# Fitting a helical minibinder to a NIPSNAP domain

The site on this NIPSNAP domain-containing protein from Pseudomonadota poses a problem of mixed chemistry. Along a helical stretch, hydrophobic side chains lie among amides and acids, while a nearby loop carries aromatic rings on either side of a lysine. A binder has to cover the greasy parts without stranding polar groups away from water.

Target sequence: MGVLLSANGLSNTRTAMIIEHRTYTLHPGKTQTYFSHYINEGLAIQLEYLPNPIGYYLTELGALNQIIHMWGYKSLDERAQRRARLKQDERWVGYVTKILPLIQHQESKILLPAAFHTPVVAQYKFSCG

Starting minibinder, 69 residues long: SDEEDQKKIKYYIKEAQKALKKFKKTRDPKYLQEALVYHVGLVELKDKVTPEQKKQVDEIADALLKGEV

Modelled complex:
Amino acid sequence: MGVLLSANGLSNTRTAMIIEHRTYTLHPGKTQTYFSHYINEGLAIQLEYLPNPIGYYLTELGALNQIIHMWGYKSLDERAQRRARLKQDERWVGYVTKILPLIQHQESKILLPAAFHTPVVAQYKFSCG
Amino acid sequence: SDEEDQKKIKYYIKEAQKALKKFKKTRDPKYLQEALVYHVGLVELKDKVTPEQKKQVDEIADALLKGEV
């Protein structure tokens, strides 16, 4: 059956959420400084604009000094709109100025959840009712 | 109002500290997550904390960063 993107009833199993997987490679020794800025400043601002954090990790083995974080969106259009609003927030701009010197390289890719898997949104703040 | 914000700040600090104590006793990560949720609320109110409250918020942040130490 080839009804993946019908106009009427997109299945919640395939198109309810796309996942952006972001990787920051930090300069050696900067992970704790990065997380300090993040939990004290960046995370609260980010959550005002990006409501679906999926996960936040650092590498243990393999490519060292990497932060991996994932965010859910309904579509690439929603991602673009939400990120544009975030980037205009002066508090976020100030935060980014602090973390950019810590970052050596950034990557992003878009993932689709496998049909049998529903991503779980992490609870990092009190949700509104 | 400034009075309502101060009530929230005091409550969030108290609850984050309580959750961190429970984490130290139990090692259950759910208590670290609870403390993080209150810390996010404190960061949203950071412009309204007093210098004494800021020291407490910084201590909460340090404990969150060391969580599994």

Every structure and outcome here is computed, and none has been checked by experiment. Each round makes a change to the baseline, the best design so far, and is judged against it.

## Round 1: Y12M

Y12, on the binder's first helix, rests against F126 in the target's loop. Methionine in its place is predicted to be tolerated, with no real difference in rank, so the baseline keeps tyrosine. M12 also reaches F126, which suggests that this contact does not need an aromatic ring.

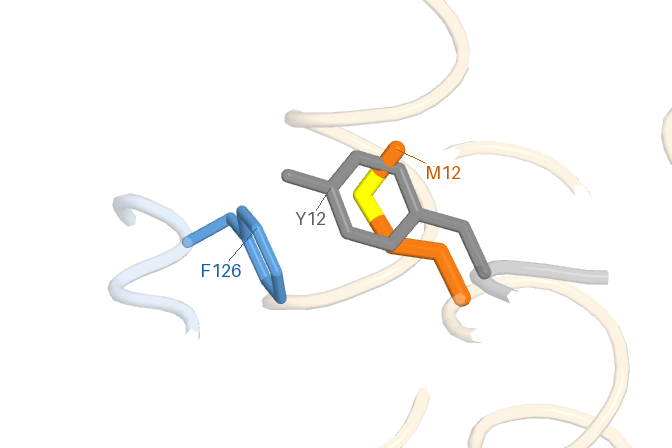
Y12M beside target F126, with the old side chain in gray, the new one in orange and the target in blue. Here and below, any dashes link polar atoms that lie close in one sampled model; a bond that most other predictions lack is treated as absent in the text.

## Round 2: V40T

On the binder's second helix, V40 sits against target L43 and A44. The change to threonine ranks far worse, and the binder can no longer be placed reliably. Threonine has nearly the shape of valine, so the likely cost is burying a hydroxyl against nonpolar side chains.

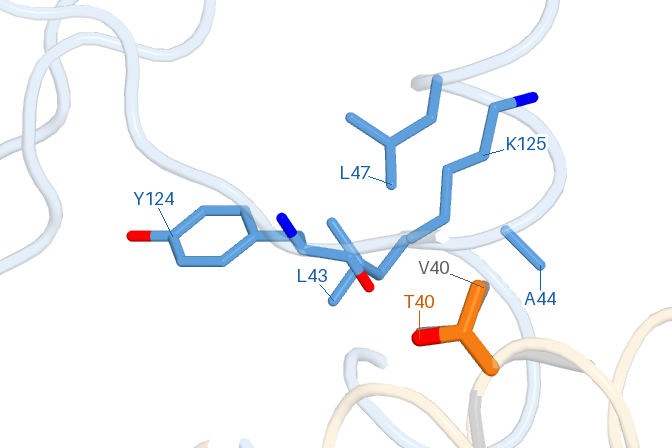
V40T overlaid on the baseline pose, near target L43, A44, L47 and Y124.

## Round 3: L36V

A turn earlier, binder L36 spans target L43 and Y124, linking the helical stretch to the loop. Shortening it to valine is predicted to destabilize the complex severely. No trustworthy pose emerges, but valine plausibly lacks the reach to fill that space.

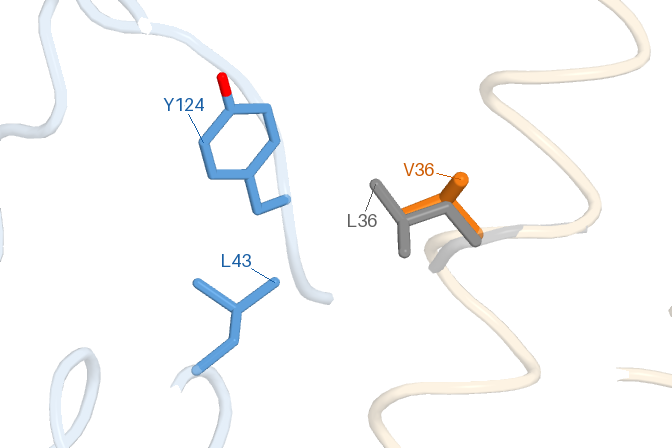
L36V superimposed on the baseline pose, with target L43 and Y124.

## Round 4: L64M

L64, on the binder's third helix, leans on target I39. Substituting methionine is predicted to be very damaging, and it leaves the binding arrangement uncertain. Both residues are hydrophobic, so the difference may lie in shape, with a flexible, unbranched chain standing in poorly for compact leucine.

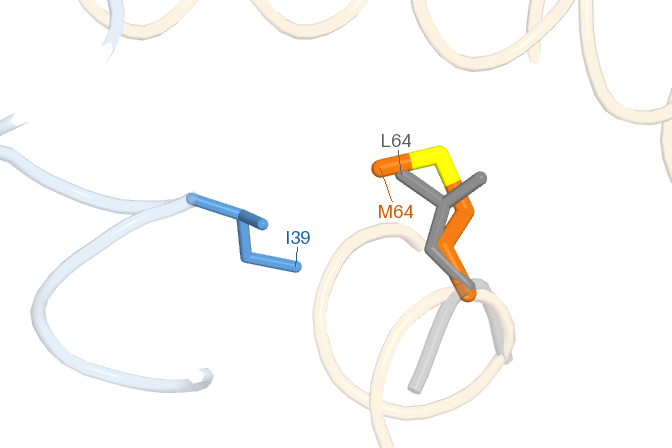
L64M laid over the baseline pose, next to target I39.

## Round 5: E44R

Binder E44 forms a salt bridge with target K125, and arginine reverses its charge. The variant ranks better and becomes the baseline. R44 gives up the bridge and donates a hydrogen bond to the backbone of target A44. An exposed salt bridge is often worth little, and arginine's long reach to a backbone carbonyl may serve this spot better.

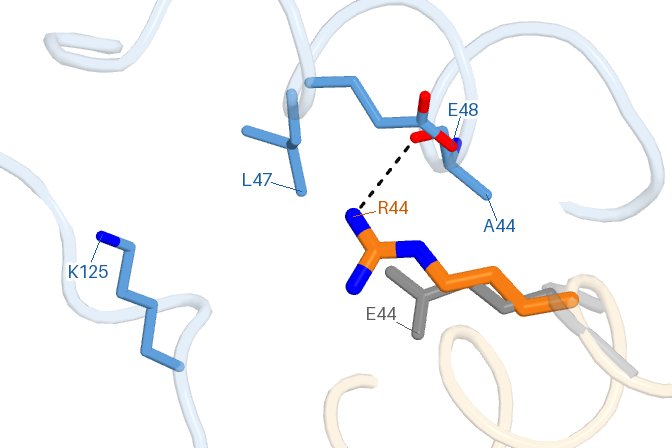
E44R among target A44, L47, E48 and K125.

## Round 6: V40W

Tryptophan now replaces binder V40, the valine lying against target L43 and A44. The predicted damage is large, with no dependable placement of the binder. The indole is probably too bulky. Taken with threonine, this points to a position that needs to be both small and nonpolar.

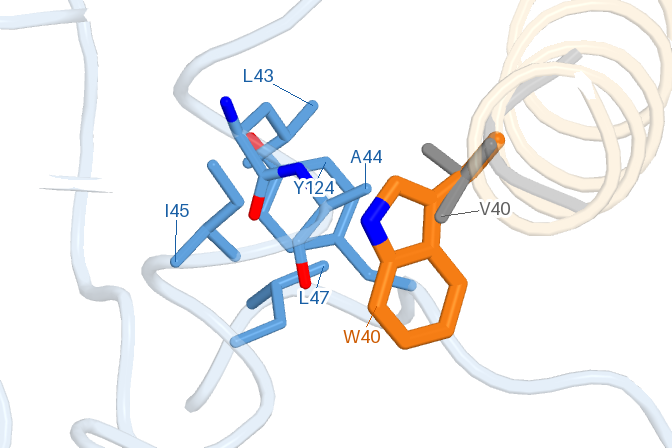
V40W overlaid on the baseline pose, with target L43, A44, I45, L47 and Y124.

## Round 7: L65I

Binder L65 nestles against target F35, S36 and I39. Its isomer isoleucine ranks about the same, and leucine stays. I65 meets the same residues, so the patch appears to accept different branching when the volume is preserved.

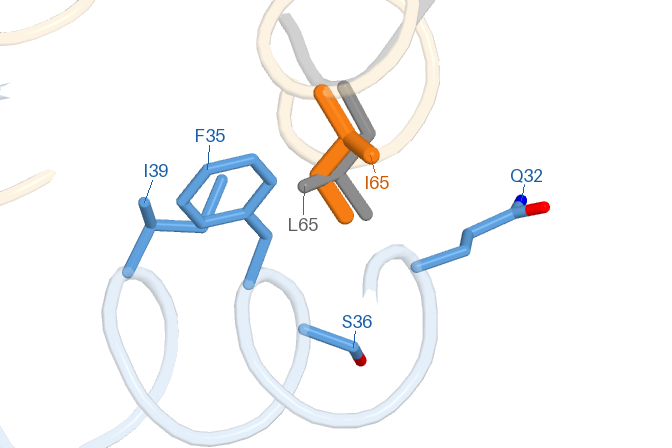
L65I facing target Q32, F35, S36 and I39.

## Round 8: L65W

The same leucine, over target F35, S36 and I39, is changed to tryptophan. This is predicted to destabilize the complex greatly, and no convincing pose is found. A broad, rigid ring system probably cannot fit where leucine and isoleucine do.

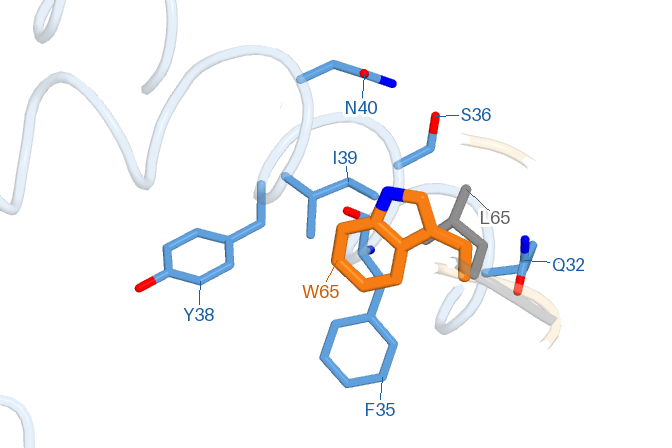
L65W superimposed on the baseline pose, near target F35, S36, Y38 and I39.

## Round 9: L64F

Phenylalanine takes the place of binder L64 against target I39. It ranks far worse. F64 still touches I39, but the binder's H39 loses its own packing against that isoleucine, so the ring may disturb the fit nearby. As with methionine, hydrophobicity alone seems no substitute for leucine's shape.

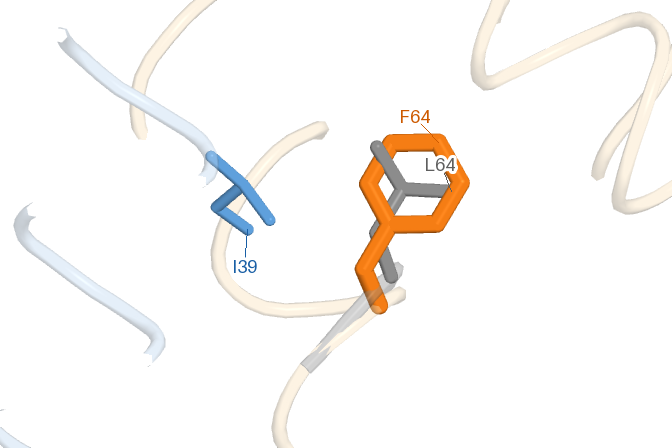
L64F beside target I39.

## Round 10: E68M

Near the end of the binder's third helix, E68 makes no lasting contact with the target. Methionine here is predicted to stabilize the complex, and it joins R44 in the baseline. M68 lies against target F35, although binder L36 loses contact with target Y124. The gain plausibly comes from covering an aromatic surface for which glutamate is a poor partner.

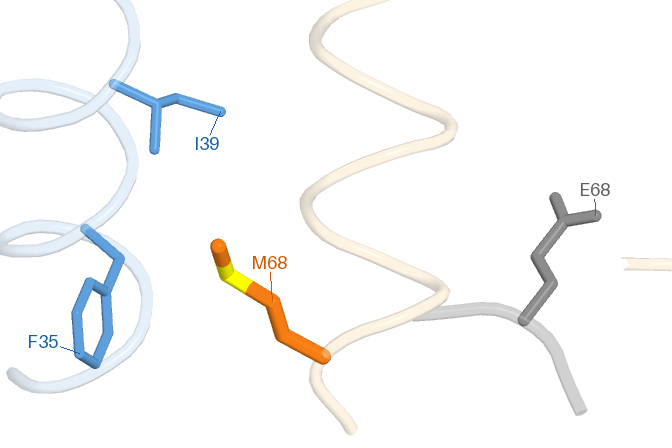
E68M near target F35 and I39, with the previous binder laid onto the new pose.

## Round 11: V43L

Binder V43 fits against target N40 and A44, and leucine adds a carbon to it. The change is predicted to be highly damaging. L43 of the binder keeps N40 but loses A44, and binder H39 again stops packing against target I39. The longer side chain may prop the helices apart.

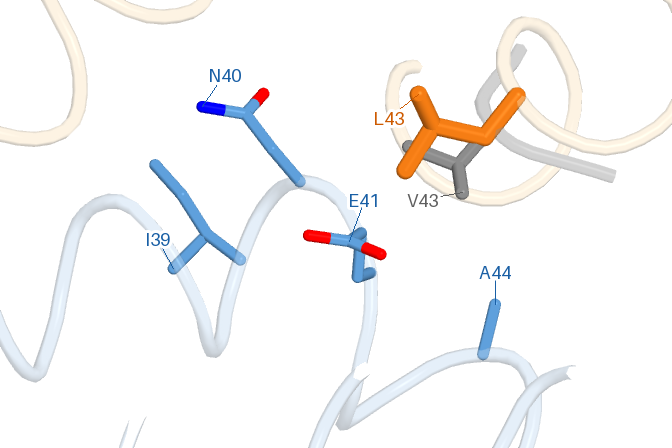
V43L with target I39, N40, E41 and A44.

## Round 12: L36A

In the current baseline, binder L36 contacts target I39 and L43. Trimming it to alanine ranks worse. A36 has no consistent partner on the target, supporting the idea that reach matters here. The contacts do not explain why the loss is milder than with valine, though the baselines differ.

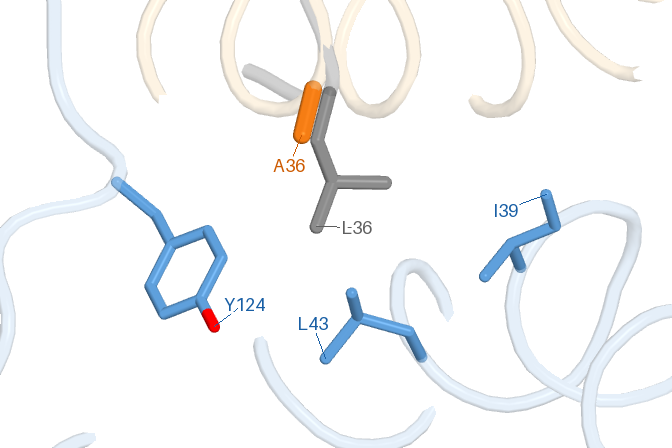
L36A opposite target I39, L43 and Y124.

## Round 13: V69Q

The binder's terminal residue, V69, lies beyond the third helix without steadily engaging the target. Glutamine is predicted to be advantageous and is carried forward with R44 and M68. Q69 settles against target Q32, where a longer, polar side chain probably suits the edge of the site.

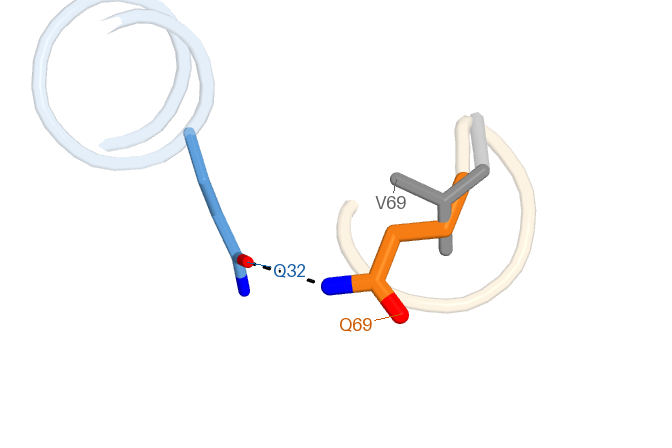
V69Q next to target Q32.

## Round 14: L65V

Valine shortens binder L65, which still covers target F35, S36 and I39. This variant ranks far worse. V65 keeps S36 and I39 and picks up Q32, while binder M68 gains target I39, but position 65 no longer reaches F35. Since isoleucine is tolerated and shares valine's branching, lost length is the likelier cause.

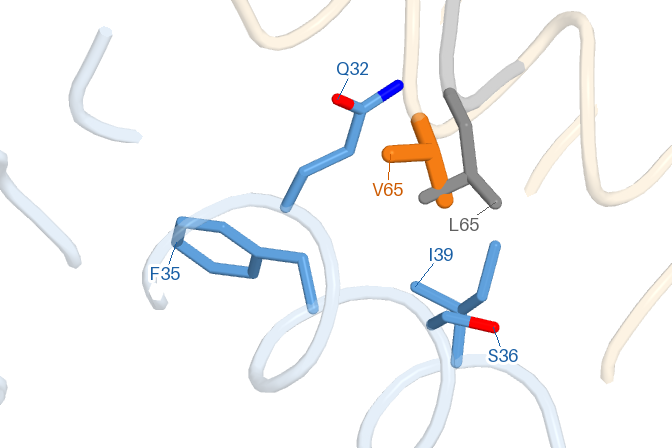
L65V among target Q32, F35, S36 and I39.

## Round 15: Q33T

Binder Q33, which hydrogen-bonds to the backbone of target Q123 in the starting design, by now only grazes that residue. A change to threonine leaves the ranking essentially level and is not kept. T33 rests on target Y124, a contact that apparently adds little.

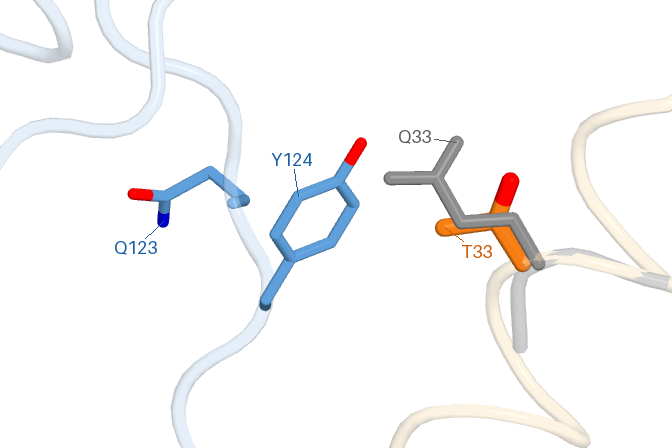
Q33T beside target Q123 and Y124.

## Round 16: Y11W

On the binder's first helix, Y11 lies against C128 and G129 at the target's terminus. Tryptophan is predicted to be tolerated, without a clear gain, so tyrosine remains. W11 holds no persistent contact with the target, which suggests that the tyrosine's packing contributes little.

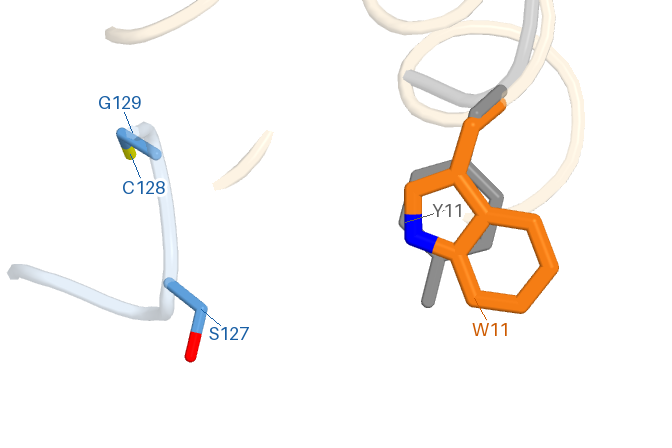
Y11W near target S127, C128 and G129.

## The design with E44R/E68M/V69Q

The best design overall carries E44R/E68M/V69Q. It ranks far better than the start, and its interface is predicted with confidence.

Final sequence: SDEEDQKKIKYYIKEAQKALKKFKKTRDPKYLQEALVYHVGLVRLKDKVTPEQKKQVDEIADALLKGMQ

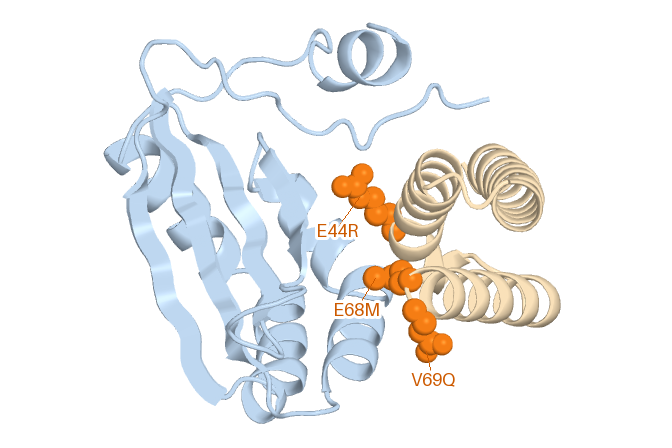
The whole final complex, with the target in pale blue, the binder in pale orange and the side chains of E44R/E68M/V69Q as orange spheres.

## What this target wants from a binder

The predictions favor a closely fitted hydrophobic core against the target's helical stretch from F35 to A44. On the binder, that means valines at 40 and 43, leucines at 36 and 64, and leucine or isoleucine at 65. Binder H39 hydrogen-bonds to target N40 and the backbone of I39. It is never changed, so its importance is untested, though its packing on I39 disappears in two much poorer variants.

Around that core, the predictions favor arginine at 44 to reach the target backbone, methionine at 68 to cover target F35, and glutamine at 69 beside target Q32. Binder positions 11, 12 and 33, which face the target's terminal loop, appear indifferent to the changes tried.

What the predictions disfavor is disturbing the core's fit: a hydroxyl at 40, extra bulk at 40, 43 or 65, shorter side chains at 36 or 65, and methionine or phenylalanine at 64. Even adding or removing a single carbon in this core can carry a large predicted cost.